Biochemist: The target is a response regulatory domain-containing protein from Nostocales: MTKQVNAQHTHSSFLPDISSRRILLVEDEPDITELLILLLEAEGAEVITFHDAETALAQIESLSPDILLCNVKLPHHDGHWLVKQLRLHSCSFLQHLPAIAITSYTRDFPMSLALNAGFDRCLSKIENLDELVSEIFELLADAP

The starting design is a 64-residue minibinder: MSRRVSPALRRRIVAFLRRAARRYGYDEAEVEALLRREGPSVPFELFMATLRIYAEVLEWAARQ

The predicted pose of the binder on its target:
Amino acid sequence: MTKQVNAQHTHSSFLPDISSRRILLVEDEPDITELLILLLEAEGAEVITFHDAETALAQIESLSPDILLCNVKLPHHDGHWLVKQLRLHSCSFLQHLPAIAITSYTRDFPMSLALNAGFDRCLSKIENLDELVSEIFELLADAP
Amino acid sequence: MSRRVSPALRRRIVAFLRRAARRYGYDEAEVEALLRREGPSVPFELFMATLRIYAEVLEWAARQ
Repeated sequence: MTKQVNAQHTHSSFLPDISSRRILLVEDEPDITELLILLLEAEGAEVITFHDAETALAQIESLSPDILLCNVKLPHHDGHWLVKQLRLHSCSFLQHLPAIAITSYTRDFPMSLALNAGFDRCLSKIENLDELVSEIFELLADAP
Repeated sequence: MSRRVSPALRRRIVAFLRRAARRYGYDEAEVEALLRREGPSVPFELFMATLRIYAEVLEWAARQ
């Protein structure tokens, strides 16, 4: 890509591609989980799922995902807790793991709270579903 | 619009569309005809429309 990048060039020539990416999804509602798996796998991604934050935290290092998608509202420890644990982790890969908060309503979980906890983006599962793939692609393109 | 996916993924999407048809009152015969017409592909516009309805129903349920 050129060193003369501008907003028009990056916007108009860019096609989202998340094929072969490994996505760790933490979501406790079974119907939402299936919805997200179908969407992401139809775009070629590998999806690994957990239904709670503690189990995900225990395994995330060995799984080495490219990105975390985490529901904010979870049983016991919520998504804010999970991402805080990652950002405080001694493993550099976990400290810098791209992370998107997904929520039913942005008004119930303001974007500022998610960003303060350590998420890079916050998306509504309802209002932003069409944008999820492009947001994943953008975060992975910027990751070191 | 149609997209070709692996046979395993297609089976899961088809199962999802059939469940959605029963749950949300789609005409099941029309859904089956569309699935037959697509062959090994997925009717991606119906799939995305169904995903959006599903998300909206979950939003509505959360408000109750």

How does it sit?

Structural biologist: Its first helix runs along target D31, E34, L38, E41 and A42, pairing arginines with the acids. Its third helix covers target I32, L35, L38 and L39 and reaches Y105, I126 and D130. Structures and outcomes alike are computed, not measured, with each effect drawn from comparing predicted interfaces.

Biochemist: The first trial is R3L, R12N and E59R. R3 pairs with target E43, R12 with target E41 while touching L38, and E59 rests against target Y105 and I126. What happens?

Structural biologist: Predicted affinity is lower, and no reliable pose emerges. Removing two salt bridges to an acidic surface is a plausible cause.

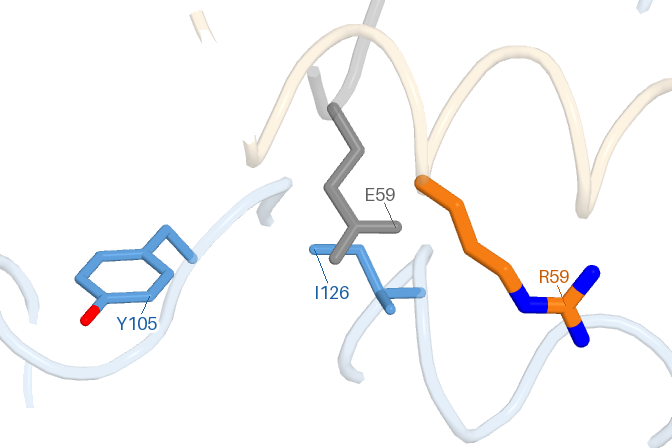
E59R beside target Y105 and I126, with the old side chain gray, the new one orange and target residues blue. The close-ups each come from a single predicted structure, whose polar contacts are dashed; only those that persist from model to model count as bonds in the text.

Biochemist: What about R3E, F16S and R52H? R3 pairs with target E43, F16 touches target L38, and R52 bridges to target D130.

Structural biologist: The set is expected to hurt, and the binder's placement becomes uncertain. E3 may repel target E43, while a mostly neutral histidine would replace arginine's charge poorly. The part F16S plays can't be separated out.

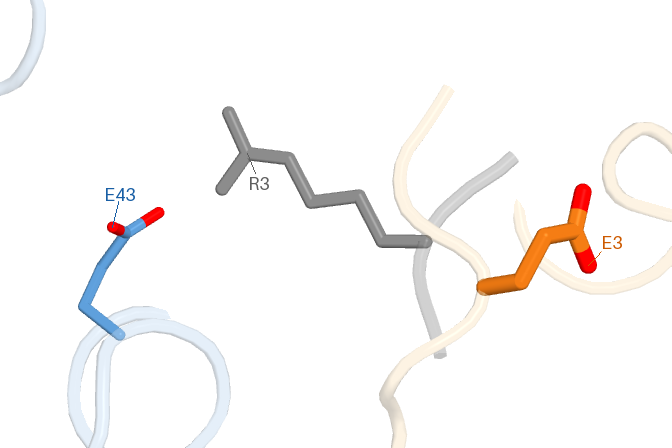
R3E shown with target E43.

Biochemist: Next come R12V, R19K and R63F. R12 contacts target L38 and E41, R19 pairs with target E34, and R63 hydrogen-bonds to target Y105.

Structural biologist: Predicted affinity falls, with no dependable contacts to inspect. Lysine keeps its charge, but valine and phenylalanine cannot make the old polar interactions, which may account for the loss.

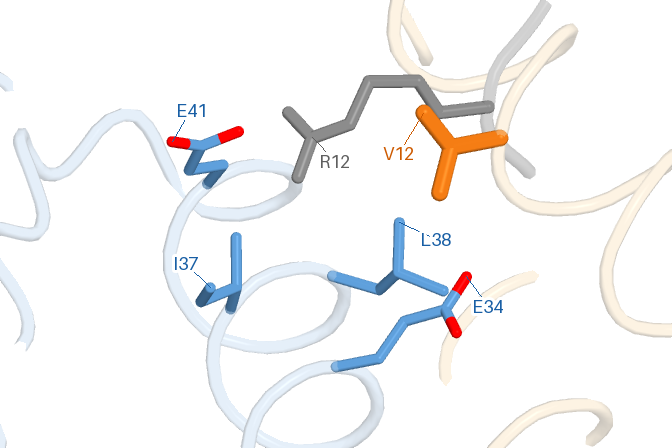
R12V laid onto the earlier pose, near target E34, L38 and E41.

Biochemist: And L9K, F47M and A55I? L9 lies against target A42, F47 against target L38, and A55 only grazes target L35 and K125.

Structural biologist: Predicted affinity is lower, so the start remains the working design. The pose is unresolved, but lysine may suit a nonpolar contact badly, and isoleucine could crowd the third helix against the target.

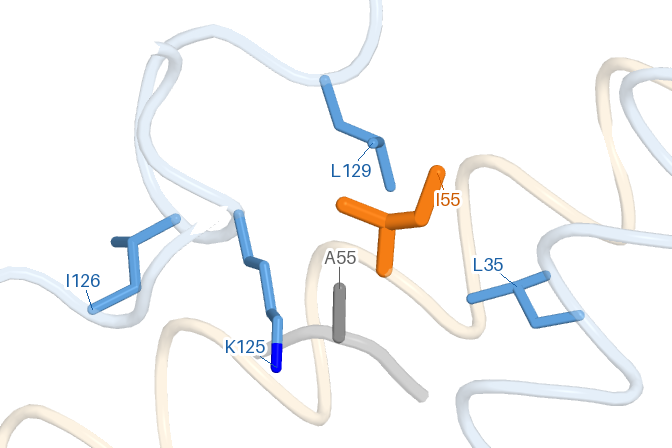
A55I among target L35, K125, I126 and L129.

Biochemist: How do S2R, I13A and V42T fare? I13 brushes target L38, while loop residues S2 and V42 have no lasting target contact.

Structural biologist: Predicted affinity rises, and all three enter the working design. R2 forms a salt bridge with target E43, A13 still brushes target L38, and T42 stays free of the target. The binder shifts: L9 gains target L38, F16 gains target D31 and P43 gains target A42, while R12 and F16 leave target L38 and M48 leaves target L39. The added charge and smaller residue 13 may together favor this seating.

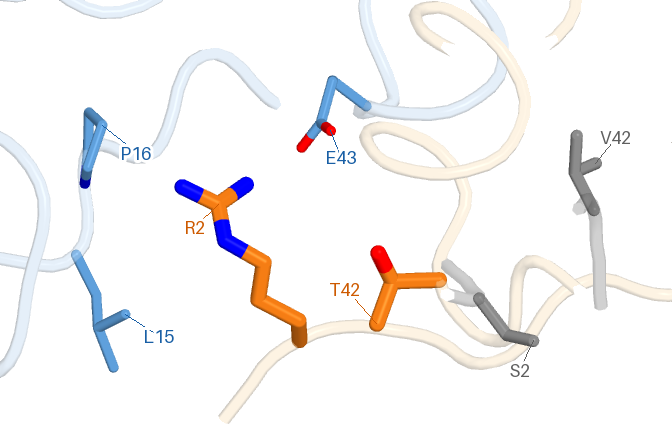
S2R and V42T with target L15, P16 and E43, the old binder laid onto the new pose.

Biochemist: Now take R23K, E38W, F44R and A62R. R23 pairs with target D31, F44 leans on target D130, and neither E38 nor A62 has a steady target partner.

Structural biologist: These are expected to help, and all four are carried forward. K23 keeps the bridge to target D31, R44 lies against target V133, and W38 and R62 make no persistent contact. The contacts explain little, though a more positive binder probably complements this acidic face.

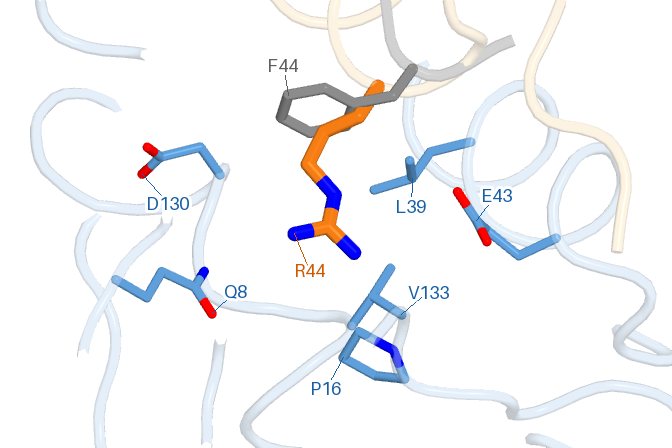
F44R near target P16, E43, D130 and V133.

Biochemist: What of R3H, Y24W, F47N and Y54T? R3 is now off the interface, and Y24 skims target D31. F47 contacts target L35, L39 and L129, and Y54 hydrogen-bonds to target D31.

Structural biologist: Predicted affinity falls sharply, leaving no trustworthy pose. Small, polar asparagine is probably a poor match for the leucine patch, and threonine lacks tyrosine's reach.

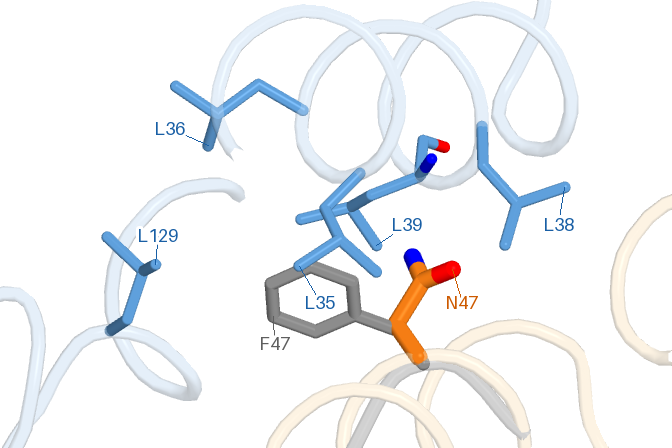
F47N overlaid on the earlier pose, with target L35, L39 and L129.

Biochemist: Then K23A, R44N and Y54E? K23 and Y54 both engage target D31, and R44 touches target V133.

Structural biologist: Predicted affinity is much lower. The arrangement is uncertain, but target D31 would lose two partners and face another acid, which suggests repulsion. Shortening R44 may add to the cost.

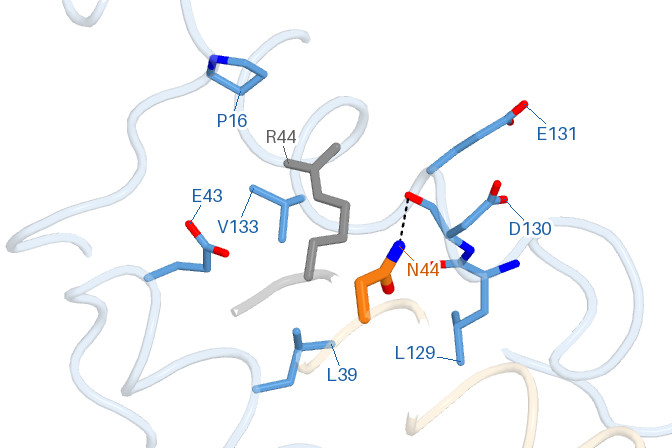
R44N beside target E43, D130 and V133.

Biochemist: Consider M1F, A13R, E45K and M48Q. A13 lightly touches target L38, M48 rests on target D130, and M1 and E45 lack regular target contacts.

Structural biologist: They are expected to hurt badly, and the binder finds no clear position. Arginine may be too bulky at position 13. The set adds positive charge, so charge alone seems insufficient.

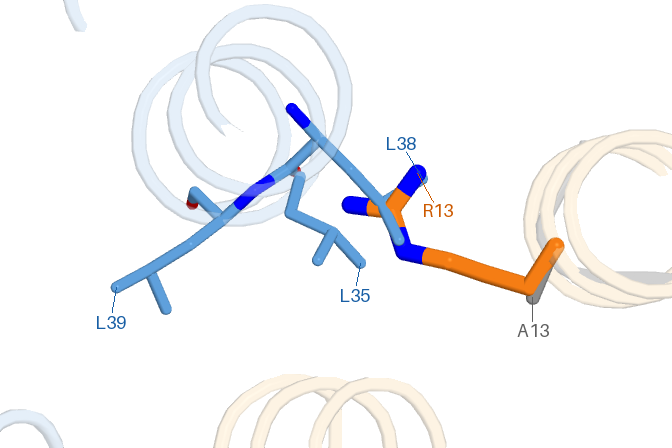
A13R placed on the earlier pose, near target L35, L38 and L39.

Biochemist: How about M1R, L9W, R12G and T50I? M1 is free, L9 meets target L38 and A42, R12 currently contacts target L38 and E41, and T50 touches target L35.

Structural biologist: There is a large fall in predicted affinity, without a settled pose. Tryptophan might overfill the space at position 9, while glycine removes a side chain and could loosen the first helix.

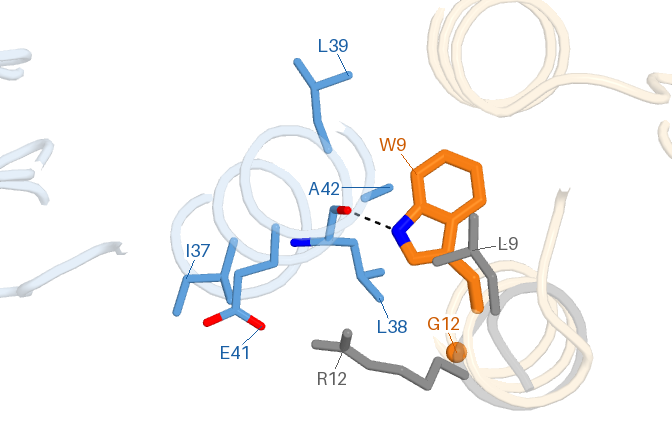
L9W and R12G with target L38, E41 and A42.

Biochemist: The next trial combines M1Y, R19H, R44N and F47V. M1 has no partner, R19 bridges to target E34, R44 meets target V133, and F47 covers target L35, L39 and L129.

Structural biologist: Predicted affinity is far lower, and new contacts can't be assigned. Valine is hydrophobic but probably too short to span those leucines, and both arginine mutations give up charge near target acids.

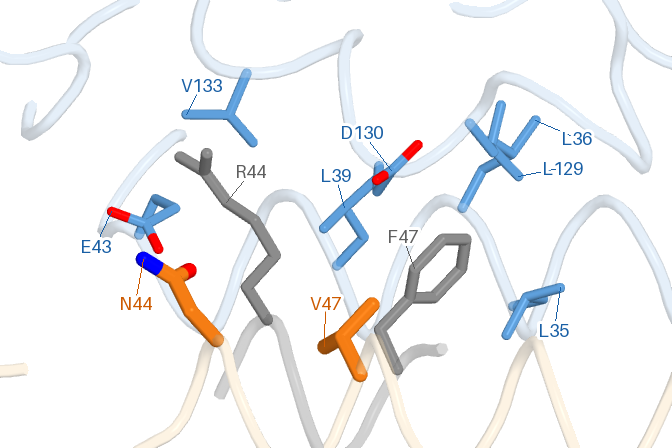
F47V and R44N with target L35, L39, L129 and V133.

Biochemist: What do F16S, W38E and R44Y do? F16 now lies across target D31, E34 and L35, W38 has no steady target contact, and R44 touches target V133.

Structural biologist: Together they are expected to hurt greatly, and no convincing complex forms. Adding an acid and removing an arginine may weaken attraction to this surface, though no single mutation can be blamed.

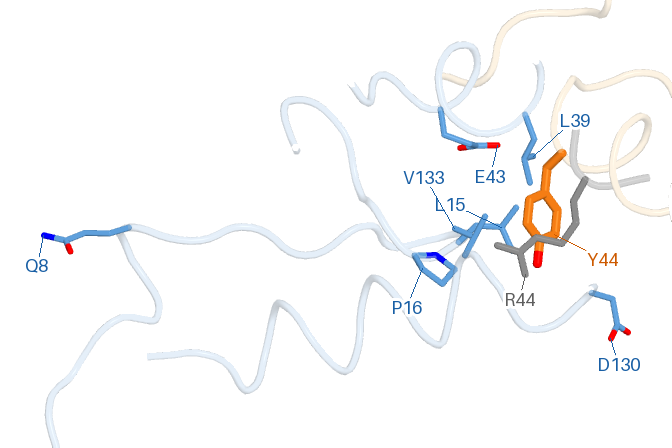
R44Y near target P16, E43, D130 and V133.

Biochemist: And P7R, F16S and M48R? P7 is off the interface, F16 lies across target D31, E34 and L35, and M48 rests on target D130.

Structural biologist: Predicted affinity is much higher, and this becomes the working design. S16 hydrogen-bonds to target E34 and fits against E34 and L35, R48 forms a salt bridge with target D130, and R7 has no lasting partner. The binder moves again: K23 settles against target D31, L46 reaches target L39, and R44 gains a backbone hydrogen bond with target E43. R12 loses its bridge to target E41, and F47 leaves target L35 and L129.

Both new polar contacts suit acidic partners and may drive the gain. F16S also appears in two losing sets, so it either depends on its neighbors or is outweighed there.

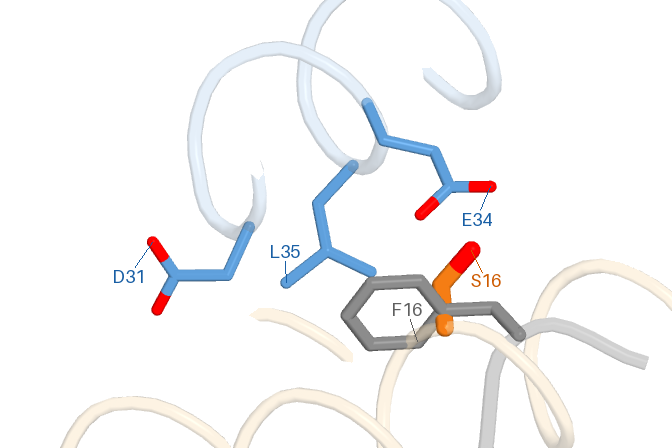
F16S beside target D31, E34 and L35.

Biochemist: From there, what about R19S, L34R and R48M? R19 pairs with target E34, R48 with target D130, and L34 has no regular target contact.

Structural biologist: Predicted affinity falls steeply. S19 hydrogen-bonds to target D31, M48 only skims target D130, and R34 stays unengaged. R12 picks up target E34, but S16 loses its hydrogen bond there and L9 leaves target A42. The new contacts apparently don't compensate for the two original salt bridges.

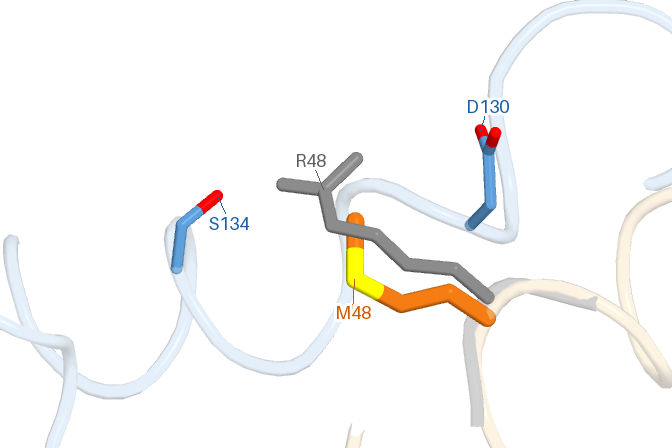
R48M with target D130 and S134.

Biochemist: Next are V31Y, F47Y and R63A. F47 now nestles among target L39, L40, D130, L132 and V133, while V31 and R63 have no steady target partners.

Structural biologist: The combination is expected to hurt a great deal, and its pose is unreliable. Tyrosine's hydroxyl may be costly to bury in that largely nonpolar pocket, although V31Y could also disturb the binder's fold.

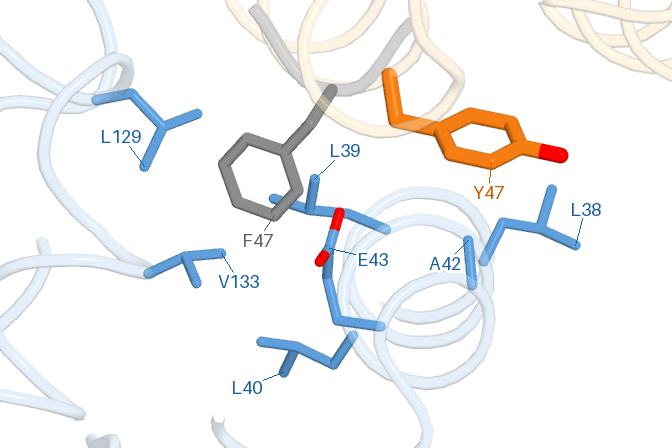
F47Y among target L39, L40, L129 and V133.

Biochemist: What happens with L17F, R48K and R52N? L17 grazes target L35. Both arginines pair with target D130, and R52 also hydrogen-bonds to the backbone of target I126 and E127.

Structural biologist: Predicted affinity is much lower, with no clear placement. Asparagine likely cannot reach both the acid and the loop backbone, and lysine keeps the charge but offers fewer hydrogen-bond donors than arginine.

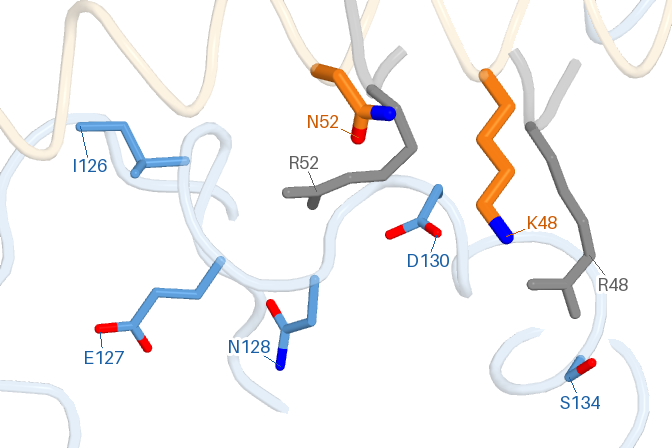
R52N and R48K laid onto the earlier pose, with target I126, E127 and D130.

Biochemist: And A13L, R44N and Y54F? A13 brushes target L38. R44 bridges to target E43, touches V133 and hydrogen-bonds to the P16 backbone. Y54 hydrogen-bonds to target D31 and lies against I32 and L35.

Structural biologist: Predicted affinity falls a long way, and the docking is uncertain. Phenylalanine keeps the ring but loses the bonding hydroxyl, asparagine probably breaks R44's network, and leucine may crowd position 13.

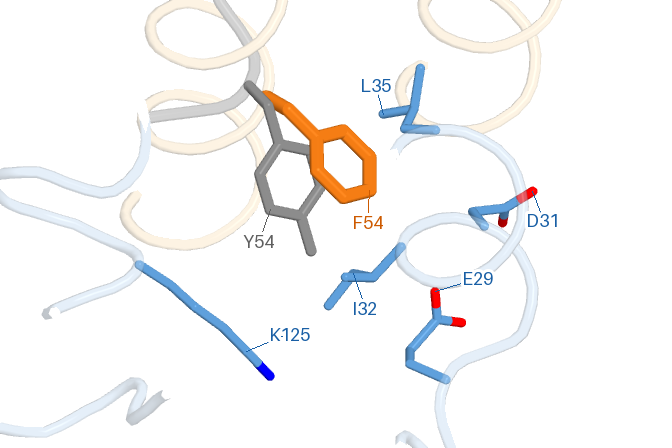
Y54F beside target D31, I32 and L35.

Biochemist: How do K23R, R44F and R48M fare? K23 pairs with target E29 and D31, R44 engages target P16, E43 and V133, and R48 pairs with target D130.

Structural biologist: Restoring these starting residues is expected to hurt severely, and no credible pose remains. Position 23 stays positive, so losing the salt bridges at 44 and 48 is the likelier cause.

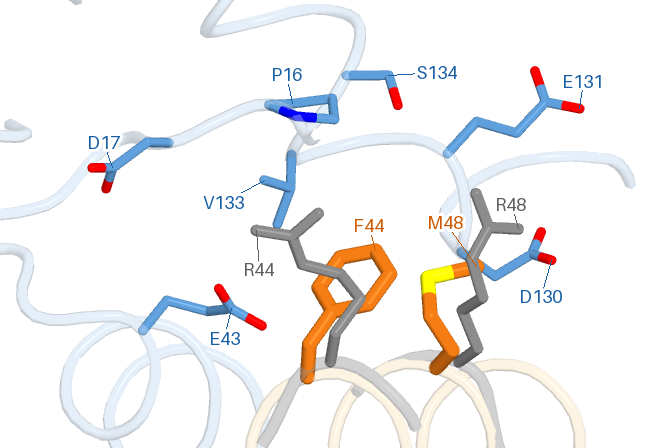
R44F and R48M overlaid on the earlier pose, near target P16, E43, D130 and V133.

Biochemist: What about A13Y, Y24H and R44N? A13 just reaches target L38, Y24 skims target E29 and D31, and R44 holds target P16, E43 and V133.

Structural biologist: Predicted affinity is far lower, with no contacts firm enough to read. Bulk at 13 and a shortened residue 44 are again plausible causes, though neither is tested alone.

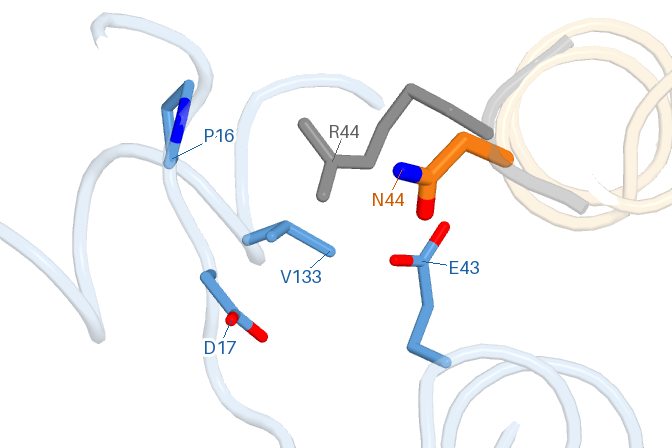
R44N placed on the earlier pose, with target P16, D17, E43 and V133.

Biochemist: Which design comes out best overall?

Structural biologist: The working design carrying S2R, P7R, I13A, F16S, R23K, E38W, V42T, F44R, M48R and A62R. Its predicted affinity is much higher than the start's, and its interface is confidently modelled.

Its sequence is: MRRRVSRALRRRAVASLRRAARKYGYDEAEVEALLRRWGPSTPRELFRATLRIYAEVLEWARRQ

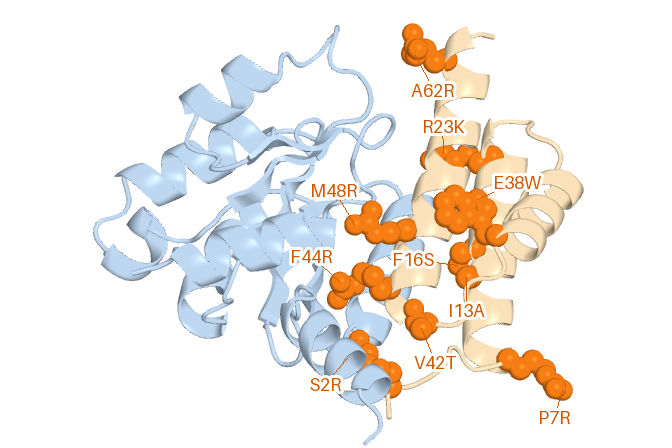
The whole final complex, target pale blue and binder pale orange, with side chains that differ from the start as orange spheres.

Biochemist: So what does this target want from a binder?

Structural biologist: The predictions favor a hydrophobic center bordered by positive side chains. Binder L46, F47, T50 and L51 cover the patch around target L39, with phenylalanine preferred at 47. L9 meets target L38 and A42, while A55, L58, E59 and R62 surround target I126. Y54 supplies both a ring for target I32 and L35 and a hydroxyl for D31.

Around the edge, they favor long basic residues: R19 for target E34, K23 for target E29 and D31, R44 for target E43, and R48 and R52 for target D130. Small, polar S16 adds a hydrogen bond to target E34.

They argue against shortening or neutralizing those basic residues, placing acids opposite target acids, enlarging A13, or making position 47 smaller or more polar. Since the mutations all come in groups, each single-position preference remains an inference.